Target, the FimD/PapC C-terminal domain-containing protein of Acinetobacter baumannii: MPTKNAVVKVKFDVVNGQNILASLKTADQQPLTLGAVIYNADKKNIGLVGLDGSAYITGAKPQETLVAKWGDDASEQCHFTLPALQPVNNGYAEAELNCVQ

Starting antibody Fv (H: heavy, L: light, each numbered sequentially; target residues carry no prefix): VH: QVQLKQSGAELVRPGASVKLSCKASGYTFTGYTINWLKKRPGQGLEWIARINAFNGKIYYNENFKDKATLTAEKSSSNVYMQLSSLTSEDSAVYFCARLPEFYIPSDLFVMDVWGTGTTVTVSS VL: DIVMTQSQKFMSTSGGDRVSITCKTSQNVGKYVAWFQQKPGQSPKLLIYSASNRYTGVSDRFTGSGSGTEFIFTISYAQSEDLADYFCHQTLQRPRTFGAGTKLELK

All structures and effects on binding were predicted by a model, not measured.

## Trial 1

H:T30D/H:F109K/L:L92M was computed to be unfavorable. The model could not place the variant reliably. Originally, H:Phe109 lay against Asp73 and Ala74, L:Leu92 hydrogen-bonded through its backbone to Ala74 and Ser75, and H:Thr30 had no stable contact. Losing the aromatic packing may have mattered, but no replacement was isolated.

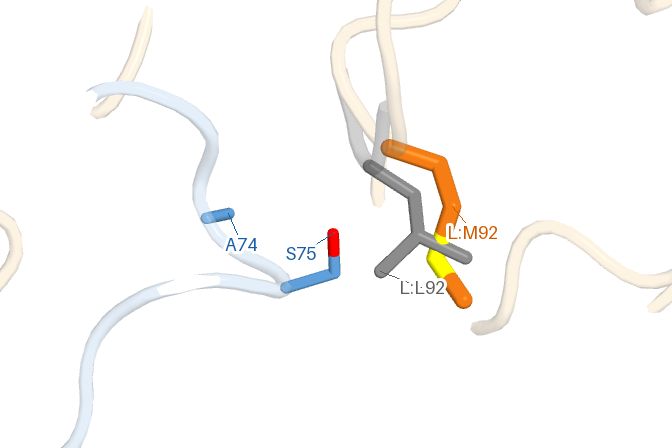
L:L92M beside Ala74 and Ser75, with the old side chain gray, the new one orange and target residues blue. Dashes in these pictures mark polar contacts in a single prediction; only those that persist from model to model count as bonds in the text.

## Trial 2

H:T33S/H:I104R/L:R94K made the antibody less likely to bind, by the model. Its placement was again uncertain. H:Thr33 and H:Ile104 had only grazed Asp72 and Val67, respectively, whereas L:Arg94 had formed salt bridges with Asp73 and Glu76. Lysine preserved that charge, so simple charge loss was not the explanation.

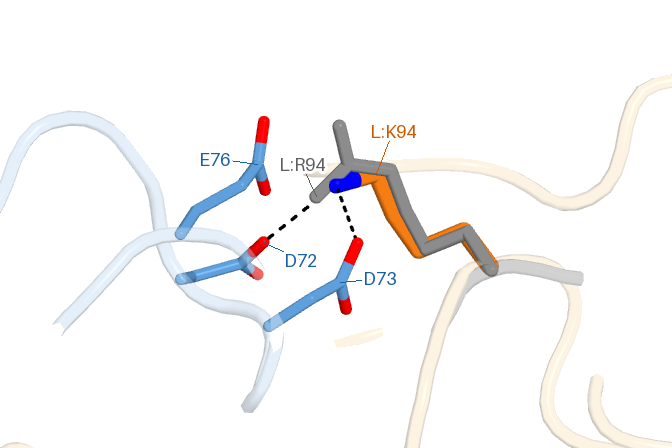
L:R94K with Asp72, Asp73 and Glu76.

## Trial 3

H:E101L/H:F102P/L:Q93S was computed to be strongly favorable and became the current lead. In CDR-H3, H:Glu101 had paired with Lys69 but also sat near the like-charged Asp72; leucine merely brushed Asp72, plausibly relieving repulsion. H:Phe102 had rested on Tyr39, Lys43 and Lys69, while proline, which restricts the backbone, lay against Lys69, Trp70 and Gly71. L:Ser93 remained peripheral.

The binder repositioned, with the backbones of H:Pro102 and H:Tyr103 bonding to Tyr39 and H:Arg50 gaining a salt bridge to Asp73. Individual contributions could not be separated.

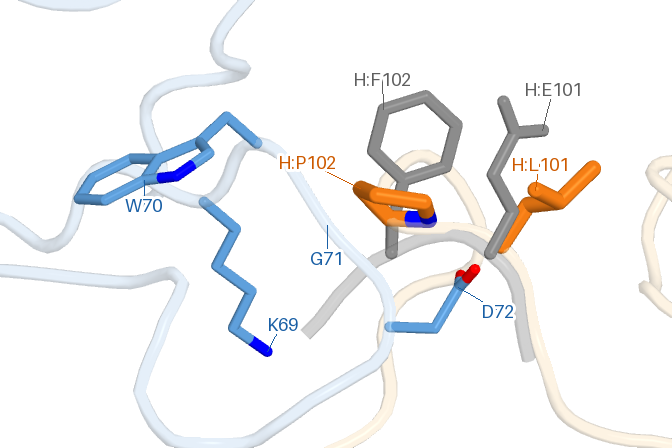
H:F102P and H:E101L with Lys69, Trp70, Gly71 and Asp72, the old binder overlaid on the new pose.

## Trial 4

With H:R50K/H:P102L/H:F109L, binding was much less likely, by the model. The pose moved, and H:Lys50 bridged only Asp73, where arginine had also held Asp72. H:Leu102 lost proline's backbone bond to Tyr39. H:Phe109 had spanned Lys69, Asp72, Asp73, Ala74 and Gln77, but leucine reached only Ala74, suggesting that a broad ring suited this surface better.

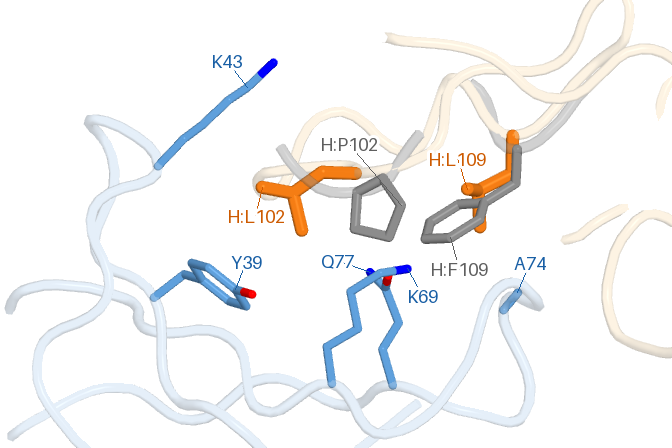
H:P102L and H:F109L with Tyr39, Lys43, Lys69, Ala74 and Gln77, the old binder overlaid on the new pose.

## Trial 5

H:Y103F/H:F109V/L:L92K was computed to be strongly unfavorable. No dependable pose emerged. H:Tyr103 and L:Leu92 had hydrogen-bonded through backbone atoms, which the replacements retained. Shrinking H:Phe109 to valine was therefore a plausible cause, though an unproven one.

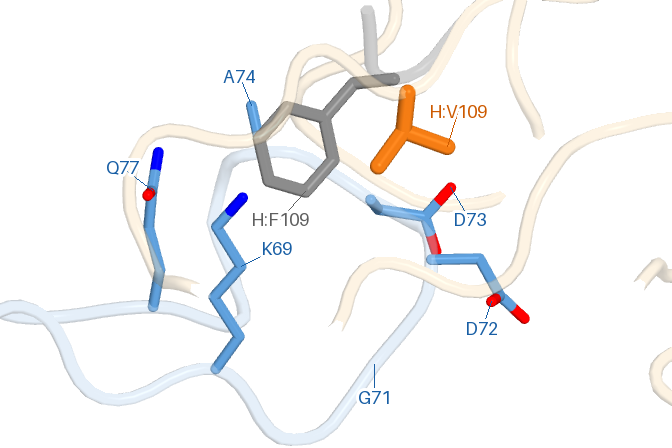
H:F109V with Lys69, Gly71 to Ala74 and Gln77, the variant overlaid on the earlier pose.

## Trial 6

H:R50K/H:F54Y was much more likely to bind, by the model, and became the current lead. In CDR-H2, H:Lys50 kept arginine's packing on Asp72 and its salt bridges to Asp72 and Asp73. Neither aromatic residue at H:54 engaged the target consistently, so the contacts did not explain the gain.

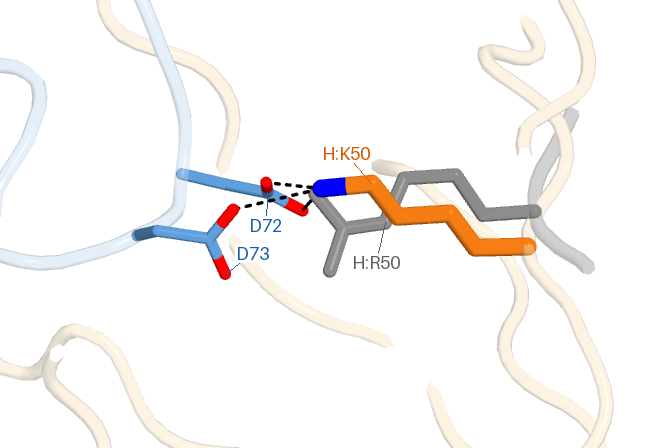
H:R50K with Asp72 and Asp73.

## Trial 7

The computed effect of H:K50R/H:L99T/H:I104N was strongly unfavorable. The binding arrangement was unresolved. In the current lead, H:Lys50 and H:Leu99 both met Asp72, and H:Ile104 skimmed Tyr39 and Lys69. Arginine had been accommodated earlier, hinting that the two polar replacements in CDR-H3 contributed.

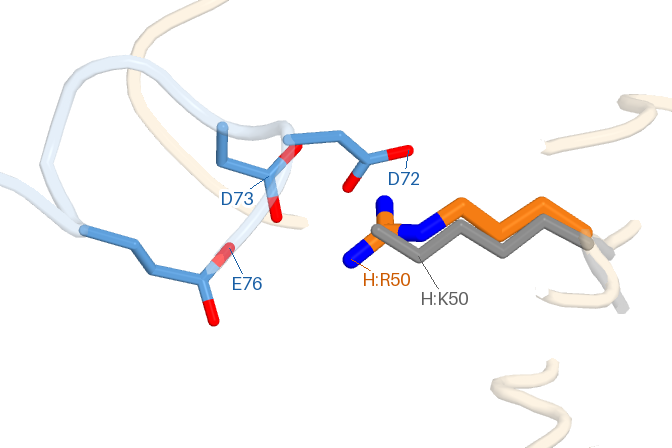
H:K50R with Asp72, Asp73 and Glu76, the variant overlaid on the earlier pose.

## Trial 8

H:L99V/H:S106D/H:F109I left the antibody far less likely to bind, by the model. H:Val99 still touched Asp72, but H:Asp106 lost serine's backbone bond to Lys69, and H:Ile109 covered only Asp73 and Ala74. H:Tyr103 and H:Pro105 also lost contacts with Tyr39, consistent with a less well-seated loop.

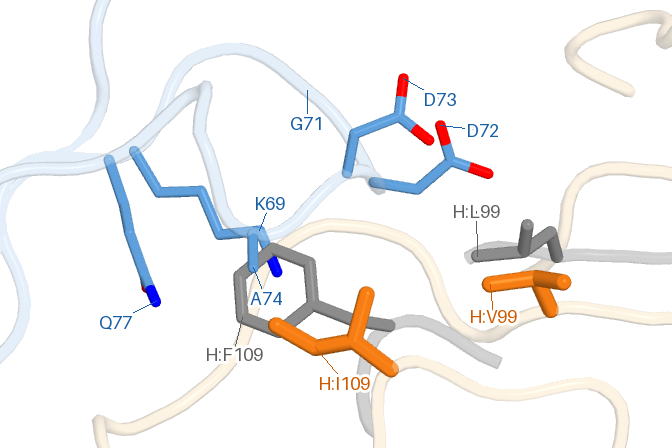
H:F109I and H:L99V with Lys69, Gly71 to Ala74 and Gln77.

## Trial 9

H:P100T/H:Y103R/L:L92F was computed to be highly unfavorable. L:Phe92 preserved leucine's contacts with Ala74 and Ser75, and H:Thr100, like proline, hardly met Asp72. The visible losses were the backbone bond from H:103 to Tyr39 and the packing of H:Asp107 on Lys43. Arginine may have been poorly suited to a region near Lys43 and Lys69.

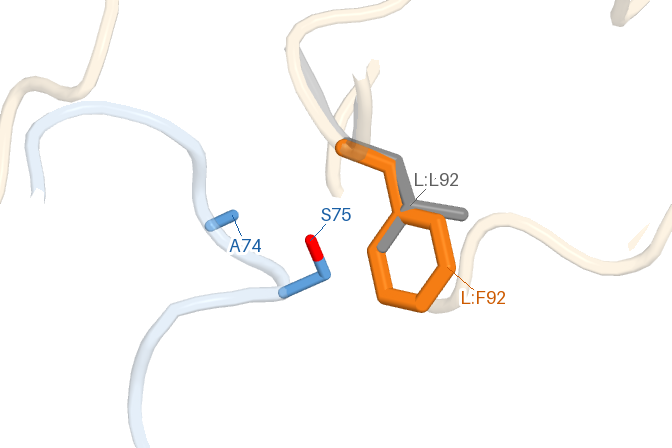
L:L92F with Ala74 and Ser75.

## Trial 10

By the model, H:L99Y/L:R96N was much less likely to bind. In CDR-L3, L:Arg96 had formed a salt bridge with Asp73 and bonded to the Asp72 backbone; the shorter, neutral asparagine did neither. H:Tyr99 gave up leucine's packing on Asp72, and in the altered pose H:Lys50 lost its Asp72 salt bridge. Weaker charge pairing with the target's acidic loop was a likely cause.

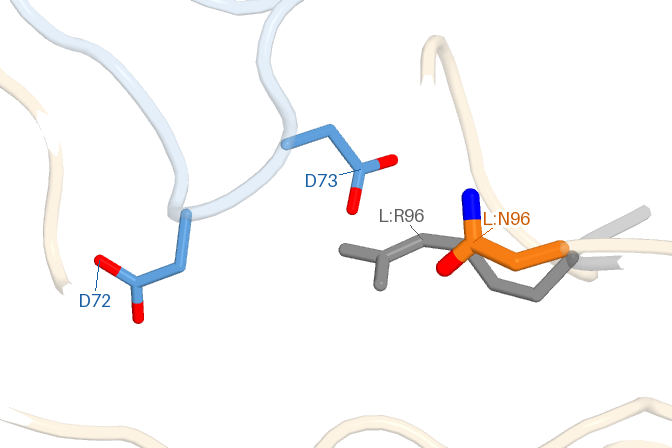
L:R96N with Asp72 and Asp73.

## Trial 11

H:K50N/L:S93Y was computed to be unfavorable. H:Asn50 offered a hydrogen bond to Asp72 in place of two salt bridges, and L:Leu92 lost its backbone bond to Ala74. New contacts from L:Tyr93 to Ser75 and from L:Arg96 to Asp72 apparently did not compensate.

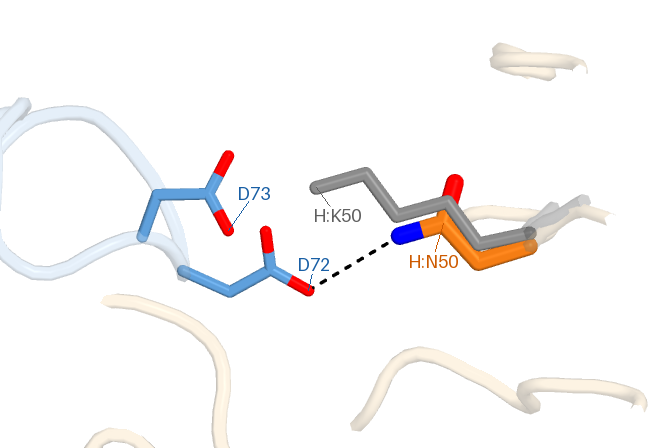
H:K50N with Asp72 and Asp73.

## Trial 12

For H:K50R/H:P100A/H:V110S, the computed outcome was strongly unfavorable. H:Arg50 bridged Asp73 but not Asp72, and H:Tyr103 and H:Pro105 lost contacts with Tyr39. H:Ala100 lost proline's faint touch on Asp72, while H:110 stayed clear of the target. Removing the proline may have loosened CDR-H3.

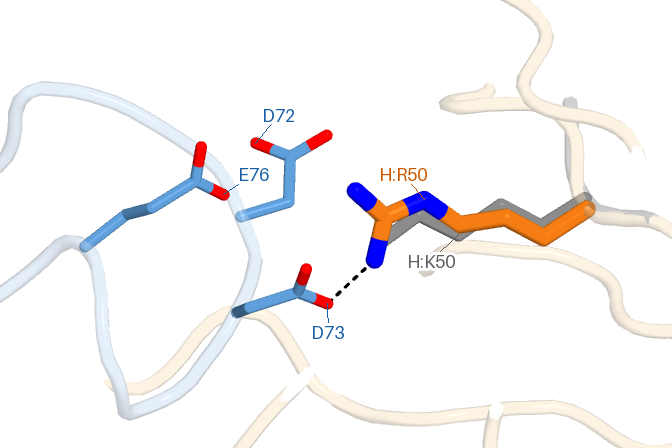
H:K50R with Asp72, Asp73 and Glu76, the old binder overlaid on the new pose.

## Trial 13

H:S106D/H:D107N made binding far less likely, by the model. The variant had no reliable placement. H:Ser106 had bonded through its backbone to Lys69, and H:Asp107 had formed a salt bridge with Lys43, which asparagine could not supply. The negative charge seemingly could not be moved one position, and aspartate at H:106 had also accompanied the decline in trial 8.

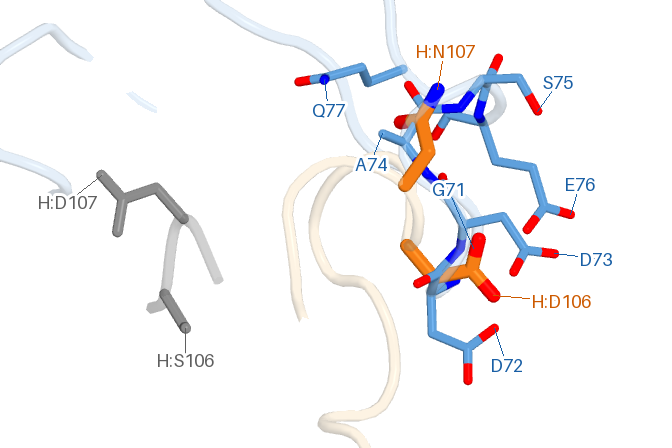
H:D107N and H:S106D with Gly71 through Gln77, the variant overlaid on the earlier pose.

## Trial 14

H:I104F/H:V110A/L:R94S was computed to be favorable and became the current lead. Where isoleucine had scarcely reached the target, H:Phe104 lay across Asn40, Ala41, Leu66, Val67 and His79, a partly nonpolar strand-and-loop surface suited to a ring. This packing probably contributed, although it was not isolated.

L:Ser94 exchanged arginine's salt bridges for hydrogen bonds to Asp73, and H:Ala110 made no lasting contact. As the binder shifted, H:Asn52 and H:Leu101 engaged Asp72, which H:Lys50 released.

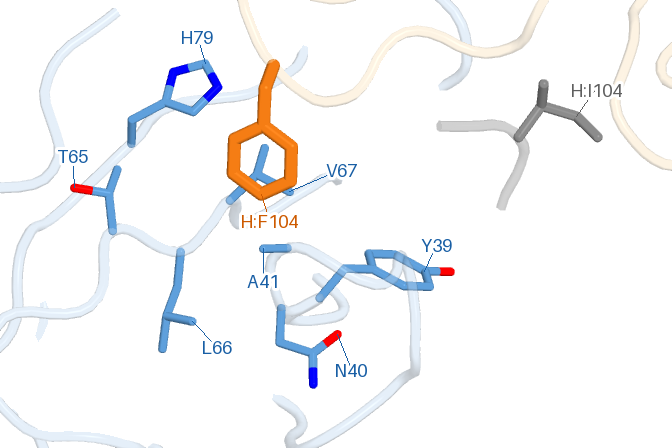
H:I104F with Tyr39 to Ala41, Thr65 to Val67 and His79, the old binder overlaid on the new pose.

## Trial 15

H:L108D/L:T91D/L:S94R was computed to be roughly neutral and was not retained. L:Arg94 restored the salt bridges to Asp73 and Glu76, H:Asp108 stayed off the target, and L:Asp91, like threonine, only skimmed Ala74. Either the bridges added little over serine's hydrogen bonds, or the new aspartates offset them.

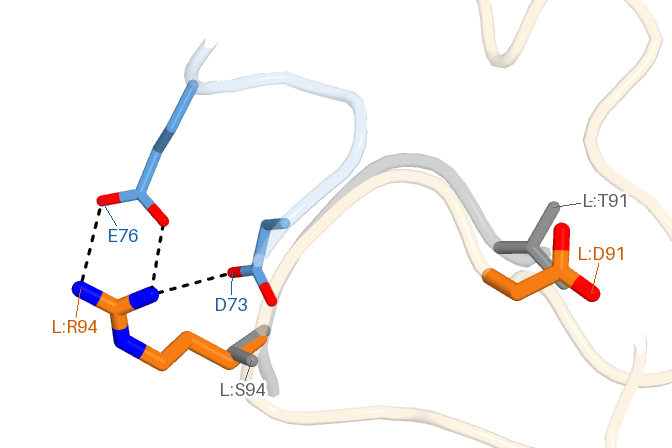
L:S94R and L:T91D with Asp73 and Glu76.

## Trial 16

H:A53L/L:R96L was much less likely to bind, by the model. L:Leu96 lost the Asp73 salt bridge, and H:Tyr103 lost a backbone bond to Gln77. Since neither residue at H:53 held a target contact, removal of the arginine was the likelier cause, in agreement with trial 10.

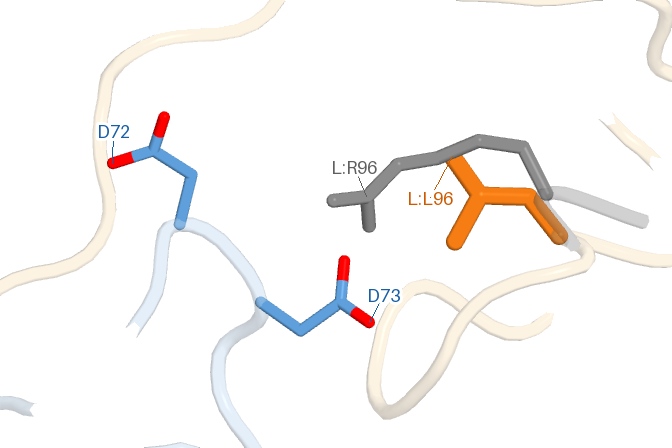
L:R96L with Asp72 and Asp73.

## Final design and target preferences

The best design came from trial 14 and carried H:R50K/H:F54Y/H:E101L/H:F102P/H:I104F/H:V110A/L:Q93S/L:R94S. By the model, it was far more likely to bind than the starting antibody, and its interface was predicted with confidence.

Final sequence: VH: QVQLKQSGAELVRPGASVKLSCKASGYTFTGYTINWLKKRPGQGLEWIAKINAYNGKIYYNENFKDKATLTAEKSSSNVYMQLSSLTSEDSAVYFCARLPLPYFPSDLFAMDVWGTGTTVTVSS VL: DIVMTQSQKFMSTSGGDRVSITCKTSQNVGKYVAWFQQKPGQSPKLLIYSASNRYTGVSDRFTGSGSGTEFIFTISYAQSEDLADYFCHQTLSSPRTFGAGTKLELK

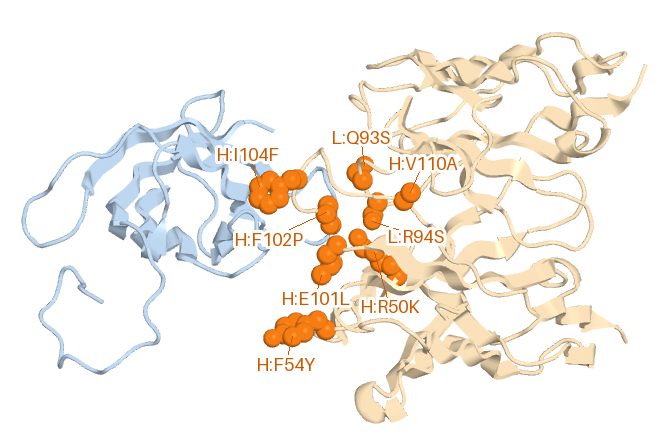
The final complex, with the target pale blue, the binder pale orange and side chains differing from the start as orange spheres.

At the target's acidic loop, the predictions favored positive charges at H:50, preferably lysine, and L:96, as arginine, both paired with Asp73. Asp72 was met by neutral H:Asn52 and H:Leu101, and L:94 accepted serine or arginine. The L:Leu92 backbone bonded to Ala74 and Ser75, while H:Phe109 and L:Tyr32 covered Ala74.

In CDR-H3, the predictions favored proline at H:102 and aromatic residues at H:103 and H:104, spread over Tyr39, Val67, Lys69 and His79, with H:Asp107 opposite Lys43.

Although replacements were always tested together, the predictions argued against neutralizing H:50 or L:96, replacing the H:Phe109 ring or the prolines at H:100 and H:102, and placing arginine at H:103 or an acid at H:101 or H:106.